# Mutating a nanobody against a TOPRIM domain protein

The target, a TOPRIM domain protein from the TACK group (possibly a single domain of it): MGSRELLKSLMEWRDQISMRASSETVEIVVEGPKDKEALSLLGIKANYTYAGSLLRDVRELGERRVRGRTFIIMTDFDKEGMKIYGKLKTILTQYGGKLDEGPRNEYRRRGFPKLIEELRGFLERRFPDWDLLLNSQLD

The starting binder, a 116-residue nanobody: QLQLVESGGGLVQAGGSMRLSCAASGSINLNFAGWHRQAPGKQRELVAAISNRATYYDDSVKGRFTISRDNTKNTVYLQMNSLKVEDTAVYYCARFLLGGPRDKYWGQGTQVTVSS

Modelled complex:
């Protein structure tokens, strides 16, 4: 895939996850602050939740933590991130939380970096003007 | 005053069709916009959204609803086909800011009622 086509694919993905996370009842789940920062720099403004905190809160509060909420899990795609994803999917499903797996599945299919925090470096190395391109989409 | 105005709602029989329109004041662009709905006793949920690069549809409406945009009229449309009783809701148009949706500009909503 050429660089211009890859950037288009990333911006399409960015738009889709932003659309899906538009409601205050949708949370994007990440592993840590660097992952949140990487997604935020793409302009994905959402309710971010850390995976560890979510696991703890659901164990303590059960259905009350997840009722009426939807979760988009964006933990890393390495071995540890996939393990965390499995734990989250199991416990959220157990208590009736809604999972929107679309953005995670599309991220992997489109071939973006396995570590979410690497998105910024990926963009900078491949698209020196990425911030100008991103900003042209802001109101 | 800057605002979004929804129109096209009303009463329709199940299986029927309806087209909603969302017109924006001239200084508001709809380059990144969508439709939400709120059914009785439920939270407002995203139904469909459109940008210059992508569209999104909730699974419950895929194949039945189509979102589109006419930039010359500064208007976004929701074509709803094969309507079901569970589509009954107030439908709200929203303009999103790029870089993530902030529902900064909402319309007043238009009622869609689907009778069996």
């Amino acid at each position: 895939m050429g660089s211009r086509e890859l950037l288009k694919s990333l911006m399409e993905w960015r738009d889709q996850i932003s659309m899906r996370a538009s409601s205050e009842t949708v949370e994007i789940v990440v592993e840590g602050p660097k992952d949140k920062e990487a997604l935020s720099l793409l302009g994905i403004k959402a309710n971010y939740t850390y995976a560890g905190s979510l696991l703890r809160d659901v164990r303590e509060l059960g259905e009350r933590r997840v009722r009426g909420r939807t979760f988009i899990i964006m933990t890393d795609f390495d071995k540890e991130g996939m393990k965390i994803y499995g734990k989250l999917k199991t416990i959220l499903t157990q208590y009736g939380g809604k999972l929107d797996e679309g953005p995670r599945n599309e991220y992997r299919r489109r071939g973006f970096p396995k570590l979410i925090e690497e998105l910024r470096g990926f963009l900078e190395r491949r698209f020196p003007d990425w911030d100008l391109l991103l900003n042209s989409q802001l109101d | 005053q800057l605002q979004l105005v929804e129109s096209g709602g009303g009463l329709v029989q199940a299986g029927g069709s309806m087209r909603l329109s969302c017109a924006a004041s001239g200084s508001i662009n709809l380059n990144f916009a969508g439709w939400h709905r709120q059914a009785p006793g439920k939270q407002r949920e995203l139904v469909a959204a459109i940008s210059n690069r992508a569209t999104y549809y909730d699974d419950s409406v895929k194949g039945r609803f189509t979102i589109s945009r006419d930039n010359t009229k500064n208007t976004v449309y929701l074509q709803m086909n094969s309507l079901k009783v569970e589509d009954t809701a107030v439908y709200y148009c929203a303009r999103f800011l790029l870089g993530g949706p902030r529902d900064k500009y909402w319309g007043q909503g238009t009622q869609v009622t689907v009778s069996s």

The site centres on a target helix that presents M11, E12, R14, D15, Q16, S18, M19, R20 and S22, with loops at G43–K45 and Q137–L138 alongside. The binder's F32, L46, A49 and Y56 gather around target M19, while its S51 and R53 engage target D15. Numbering is sequential along each chain and follows no antibody scheme. Every structure and outcome here is computed; nothing has been measured.

## Round 1: R53->K and G100->A

With R53->K in CDR2 and G100->A in CDR3, the design ranks lower than the start. The arginine forms a salt bridge with target D15 and lies against M11, E12 and Q137, near the like charge of R14. Lysine keeps only packing against M11 and D15. Binder position 100 grazes target K45 either way, and binder K104 gains contact with target S22.

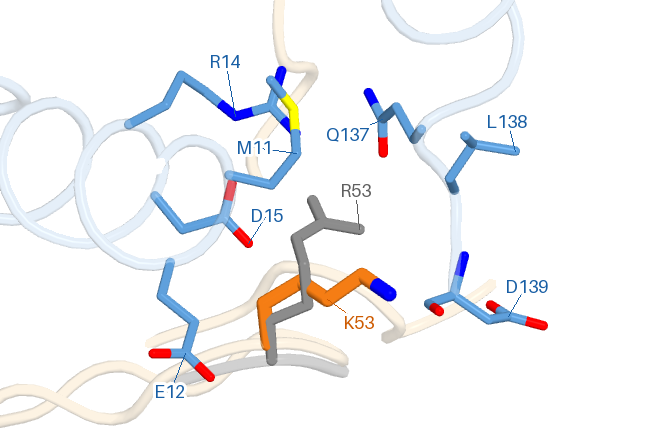
R53->K, with the old side chain gray, the new one orange and target residues, including M11, E12 and D15, blue. The close-ups each come from a single predicted structure, whose polar contacts are dashed; the text goes by what most predictions agree on, which may be fewer bonds.

## Round 2: L98->I

L98->I in CDR3 is predicted to be neutral. Both isomers rest against target L138, which suggests that this hydrophobic contact tolerates either branching pattern. Binder P101 also picks up target A46, but the start remains the running best.

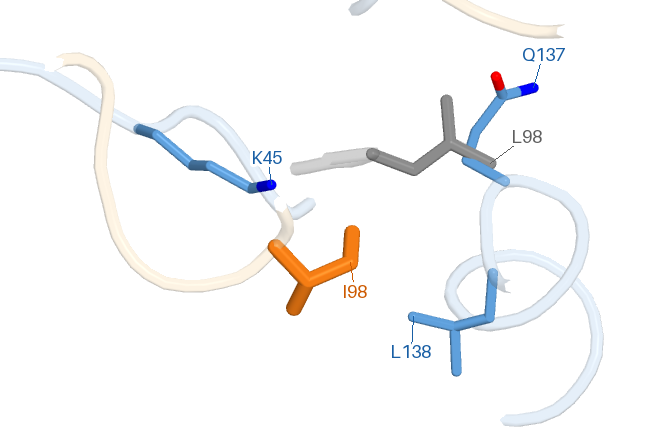
L98->I beside target K45, Q137 and L138, with the old binder superposed on the new pose.

## Round 3: Y56->R

Y56->R in CDR2 is predicted to be strongly deleterious. The tyrosine lies across target M19 and R20, whereas the variant cannot be placed reliably. Losing the ring and bringing a positive charge next to R20 are both plausible causes.

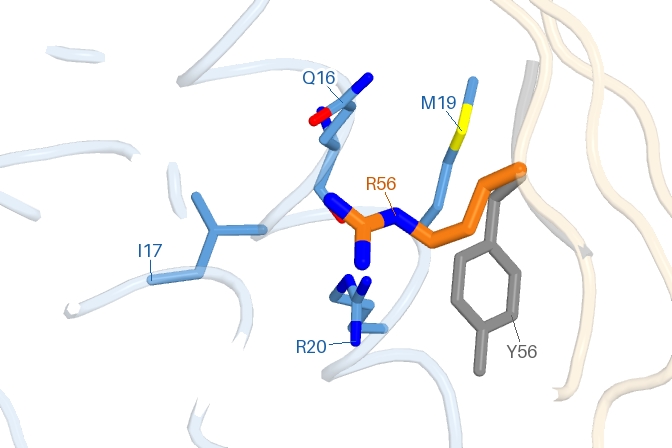
Y56->R near target M19 and R20, with the variant superposed on the earlier pose.

## Round 4: S51->W and R53->S

The CDR2 pair S51->W and R53->S ranks far lower, and no trustworthy complex emerges. The serine that hydrogen-bonds to target D15 and the arginine that pairs with it disappear together, and tryptophan may be too bulky here. This round cannot apportion the damage.

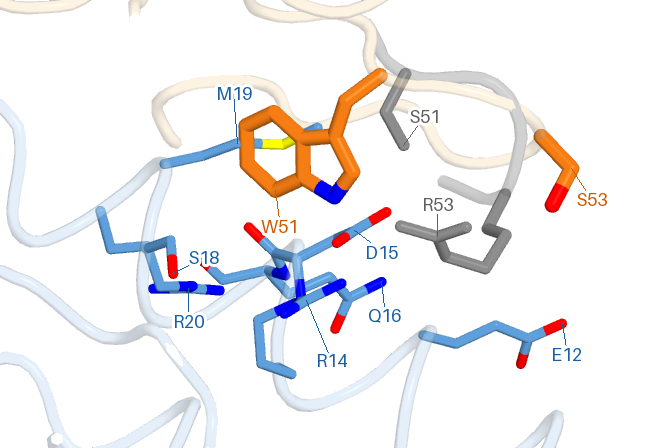
S51->W and R53->S near target E12, D15 and M19, with the variant overlaid on the earlier pose.

## Round 5: I50->M and Y56->H

Together, I50->M and Y56->H in CDR2 are predicted to be harmless. Either residue at binder position 50 only brushes target M19. Histidine keeps the contact with target R20 but loses M19, while binder Q43 and K104 reach target T25 and S22, respectively. With no net gain, neither mutation is kept.

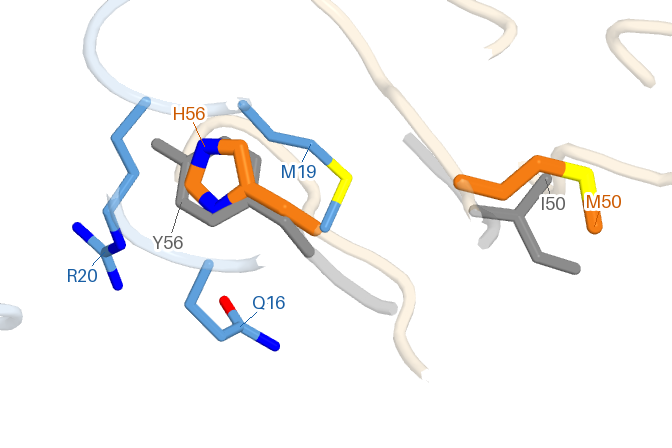
I50->M and Y56->H with target Q16, M19 and R20.

## Round 6: R53->K

On its own, R53->K is predicted to be harmful, so round 1 needs no contribution from G100->A to explain it. This time the pose is too uncertain to read. Positive charge alone apparently does not suffice; arginine's broad, flat end may cover target M11 and E12 better than a slender lysine can.

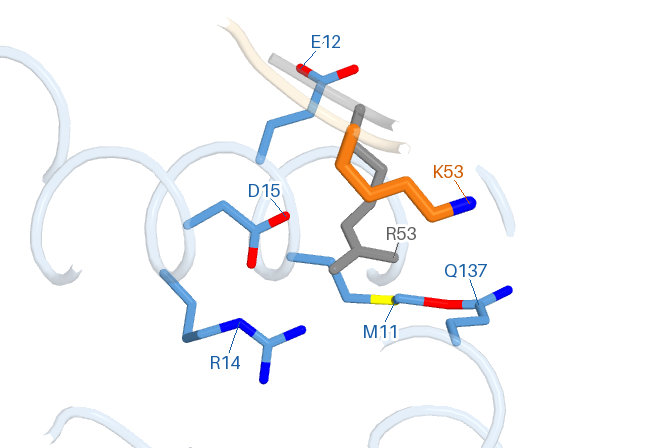
R53->K among target M11, E12, R14, D15 and Q137.

## Round 7: R53->G and P101->T

Combining R53->G with P101->T ranks far lower and leaves no dependable pose. Glycine removes all the side-chain contacts of binder position 53, whereas the CDR3 proline only skims target K45. That makes R53->G the likelier cause, though replacing a proline could also loosen the loop.

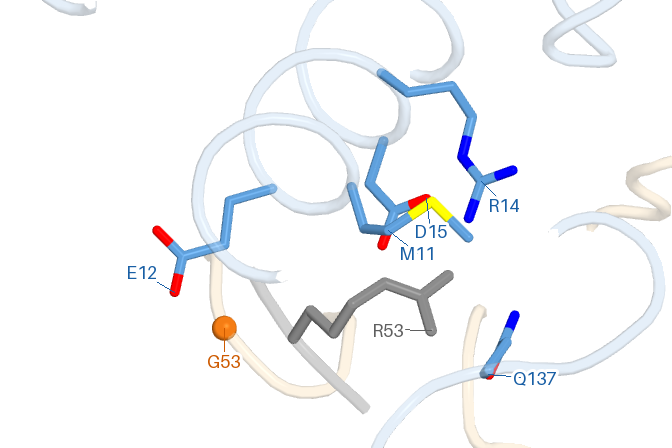
R53->G with target M11, E12, R14, D15 and Q137.

## Round 8: Y56->H

Y56->H alone ranks about level with the running best and is not retained. Here histidine meets both target M19 and R20, as tyrosine does. Set beside round 3, this suggests that an aromatic ring matters more than the tyrosine hydroxyl.

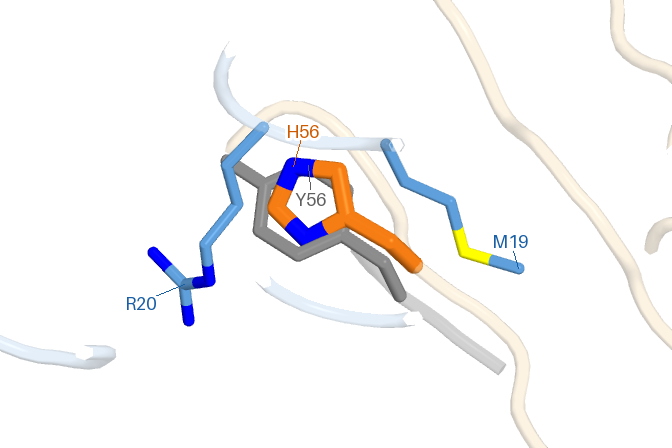
Y56->H beside target M19 and R20.

## Round 9: S51->A

S51->A is predicted to be very harmful, and the binder no longer finds a convincing pose. Alanine lacks only the hydroxyl that hydrogen-bonds to target D15. So large a response to so small a deletion points to that bond as an anchor, perhaps because a partly covered carboxylate needs a donor.

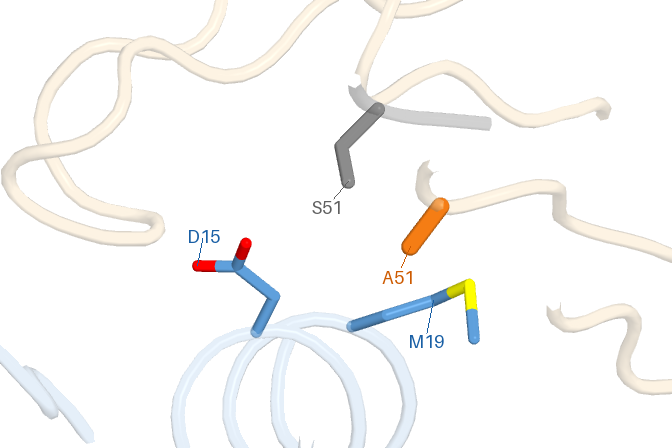
S51->A next to target D15 and M19.

## Round 10: G99->S and P101->M

The CDR3 mutations G99->S and P101->M are predicted to be neutral as a pair. Binder position 99 trades glancing contacts with target G43 and L138 for an equally faint one with K45. Methionine settles against that same lysine, but the design gains nothing overall and is set aside.

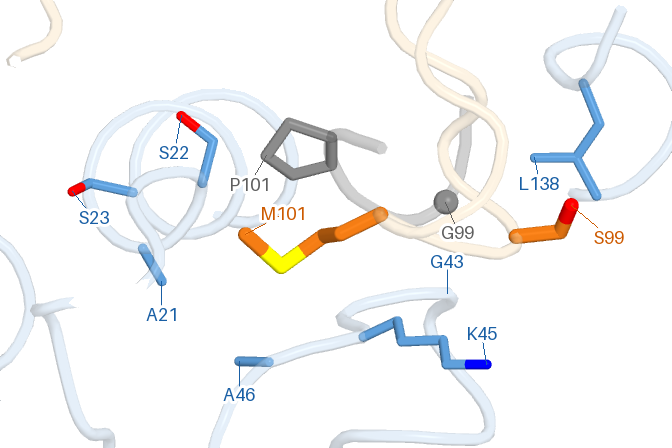
G99->S and P101->M with target residues including G43, K45 and L138.

## Round 11: A54->R

A54->R in CDR2 ranks far lower than the running best, which is still the start. Alanine's methyl group sits against target Q16. The variant has no reliable pose to inspect, but a long, charged side chain probably fits poorly so close to the helix.

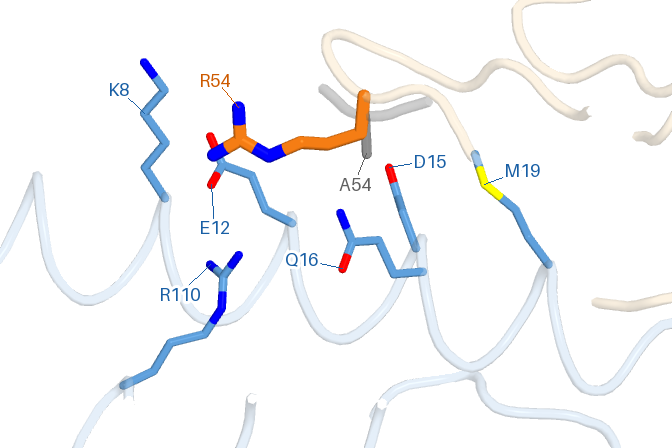
A54->R near target E12, D15 and Q16, with the variant superposed on the earlier pose.

## Round 12: L97->Q and R102->E

L97->Q with R102->E is predicted to be beneficial, and this design becomes the running best. Neither CDR3 position touches the target consistently, before or after. Binder Q43 gains contact with target T25, but it does so in round 5 without benefit, so the contacts leave this result unexplained.

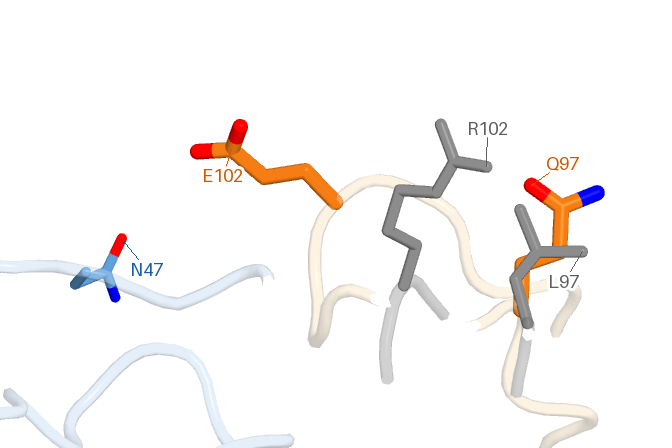
L97->Q and R102->E with target N47, the old binder overlaid on the new pose.

## Round 13: G99->Y

G99->Y ranks higher and is carried forward. In the round 12 design, the glycine makes a backbone-to-backbone hydrogen bond with target G43. Tyrosine nestles against target L42, G43, N135 and L138 and hydrogen-bonds to R14 and the backbone of L41 and L42. A ring with a polar tip seems to suit this mixed surface, outweighing a lost hydrogen bond from binder N31 to the backbone of target D139.

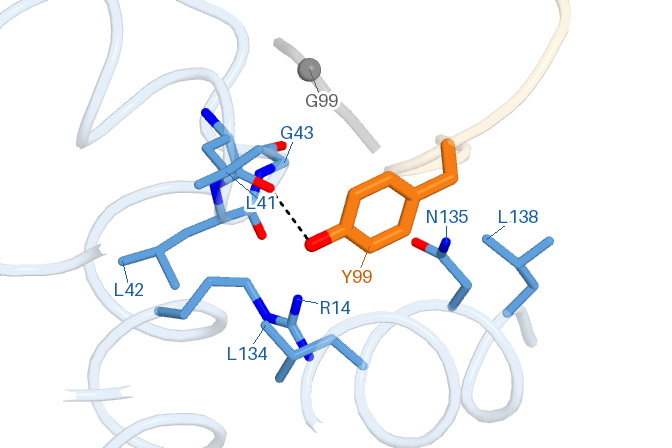
G99->Y among target R14, L41, L42, G43, N135 and L138, with the old binder superposed on the new pose.

## Round 14: F32->Y

F32->Y in CDR1 is predicted to be severely deleterious. Phenylalanine presses against target S18 and M19, while tyrosine merely grazes D15. Binder H36, Q43 and L46 lose target S22, T25 and M19, respectively, although binder R53 and L98 gain packing against target D15. The added hydroxyl probably finds no room and shifts the binder.

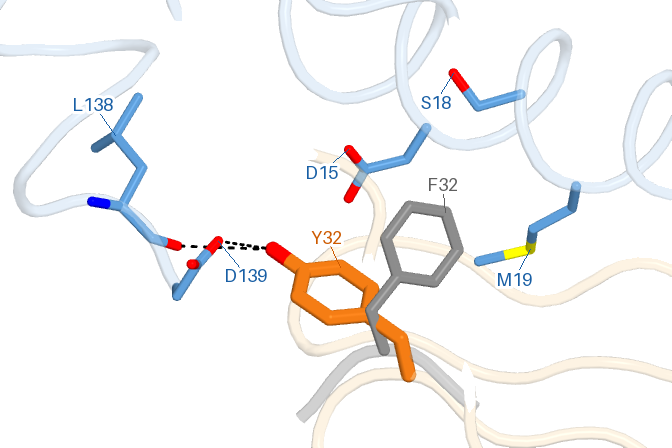
F32->Y with target residues including D15, S18 and M19.

## Round 15: T55->S

T55->S in CDR2 is predicted to be harmless, and the running best stands. Both residues hydrogen-bond to target Q16 through their backbone, which presumably makes the methyl group dispensable. Binder N52 also gains a hydrogen bond to the backbone of target Q137.

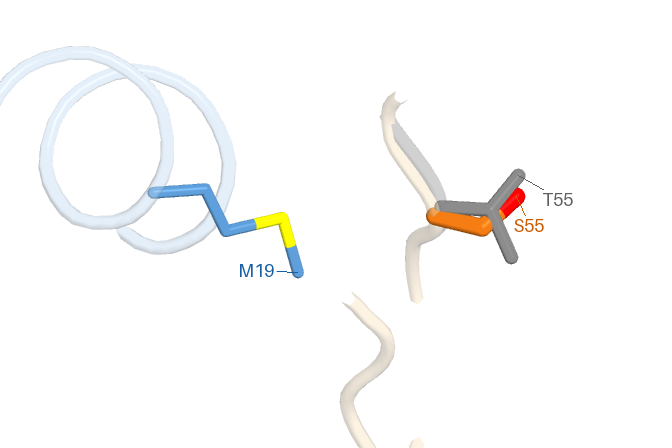
T55->S near target M19.

## Round 16: S51->T and E102->R

S51->T with the reversion E102->R ranks far lower. Threonine keeps the hydrogen bond to target D15 and adds contact with M19, but binder F32, H36 and L46 lose target S18, S22 and M19, respectively. New packing of binder L98 and Y99 against target D15 and R14 does not compensate.

The glutamate rests against target K45 in the running best, whereas arginine hardly reaches it. Crowding by threonine's methyl group, charge repulsion at K45, or both could be responsible.

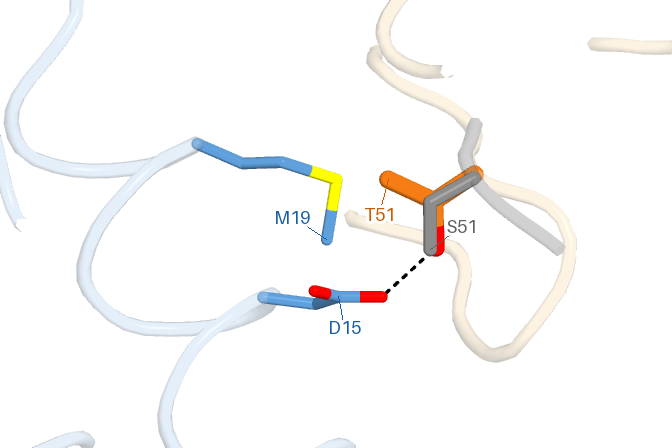
S51->T beside target D15 and M19.

## Round 17: R53->Y and F96->W

R53->Y with F96->W is predicted to be helpful, and both are kept. Tyrosine gives up the salt bridge but covers target M11, E12 and D15, hydrogen-bonds to S136 and removes a positive charge near R14. Tryptophan sits on target S22, as phenylalanine does. Binder K104 replaces H36 as a hydrogen-bond partner of target S22, and binder L46 loses a backbone hydrogen bond to target S23. Neither mutation can be credited alone, but the salt bridge appears dispensable in this setting.

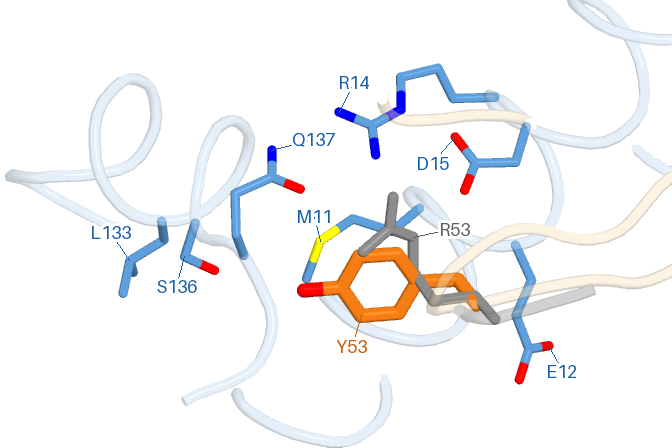
R53->Y among target residues including M11, E12, R14, D15 and S136.

## The final design

The best design overall comes from round 17. It carries R53->Y, F96->W, L97->Q, G99->Y and R102->E, and ranks far higher than the start.

Its sequence: QLQLVESGGGLVQAGGSMRLSCAASGSINLNFAGWHRQAPGKQRELVAAISNYATYYDDSVKGRFTISRDNTKNTVYLQMNSLKVEDTAVYYCARWQLYGPEDKYWGQGTQVTVSS

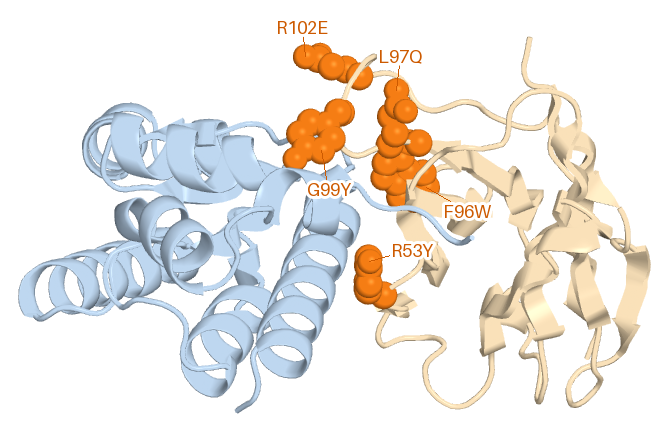
The final complex, with the target pale blue, the binder pale orange and side chains that differ from the start as orange spheres.

## What this target wants

The predictions favor a close fit around target D15 and M19. On the binder, that means serine at 51 to hydrogen-bond to the aspartate, phenylalanine at 32 alongside L46 and A49 to enclose the methionine, a small residue at 54 and an aromatic ring at 56. Position 53 seems to need a large, flat group over target M11 and E12: arginine, or tyrosine as tested with W96.

In CDR3, they favor tyrosine at 99, reaching target L41, L42 and N135, and accept leucine or isoleucine at binder position 98. Binder Q97 and E102 are favored as a pair, for unclear reasons.

They disfavor removing the hydroxyl at binder position 51, adding one at 32, placing arginine at 54 or 56, and using lysine at 53. Larger residues at 51 and very small ones at 53 also look risky, although these appear only in double mutants.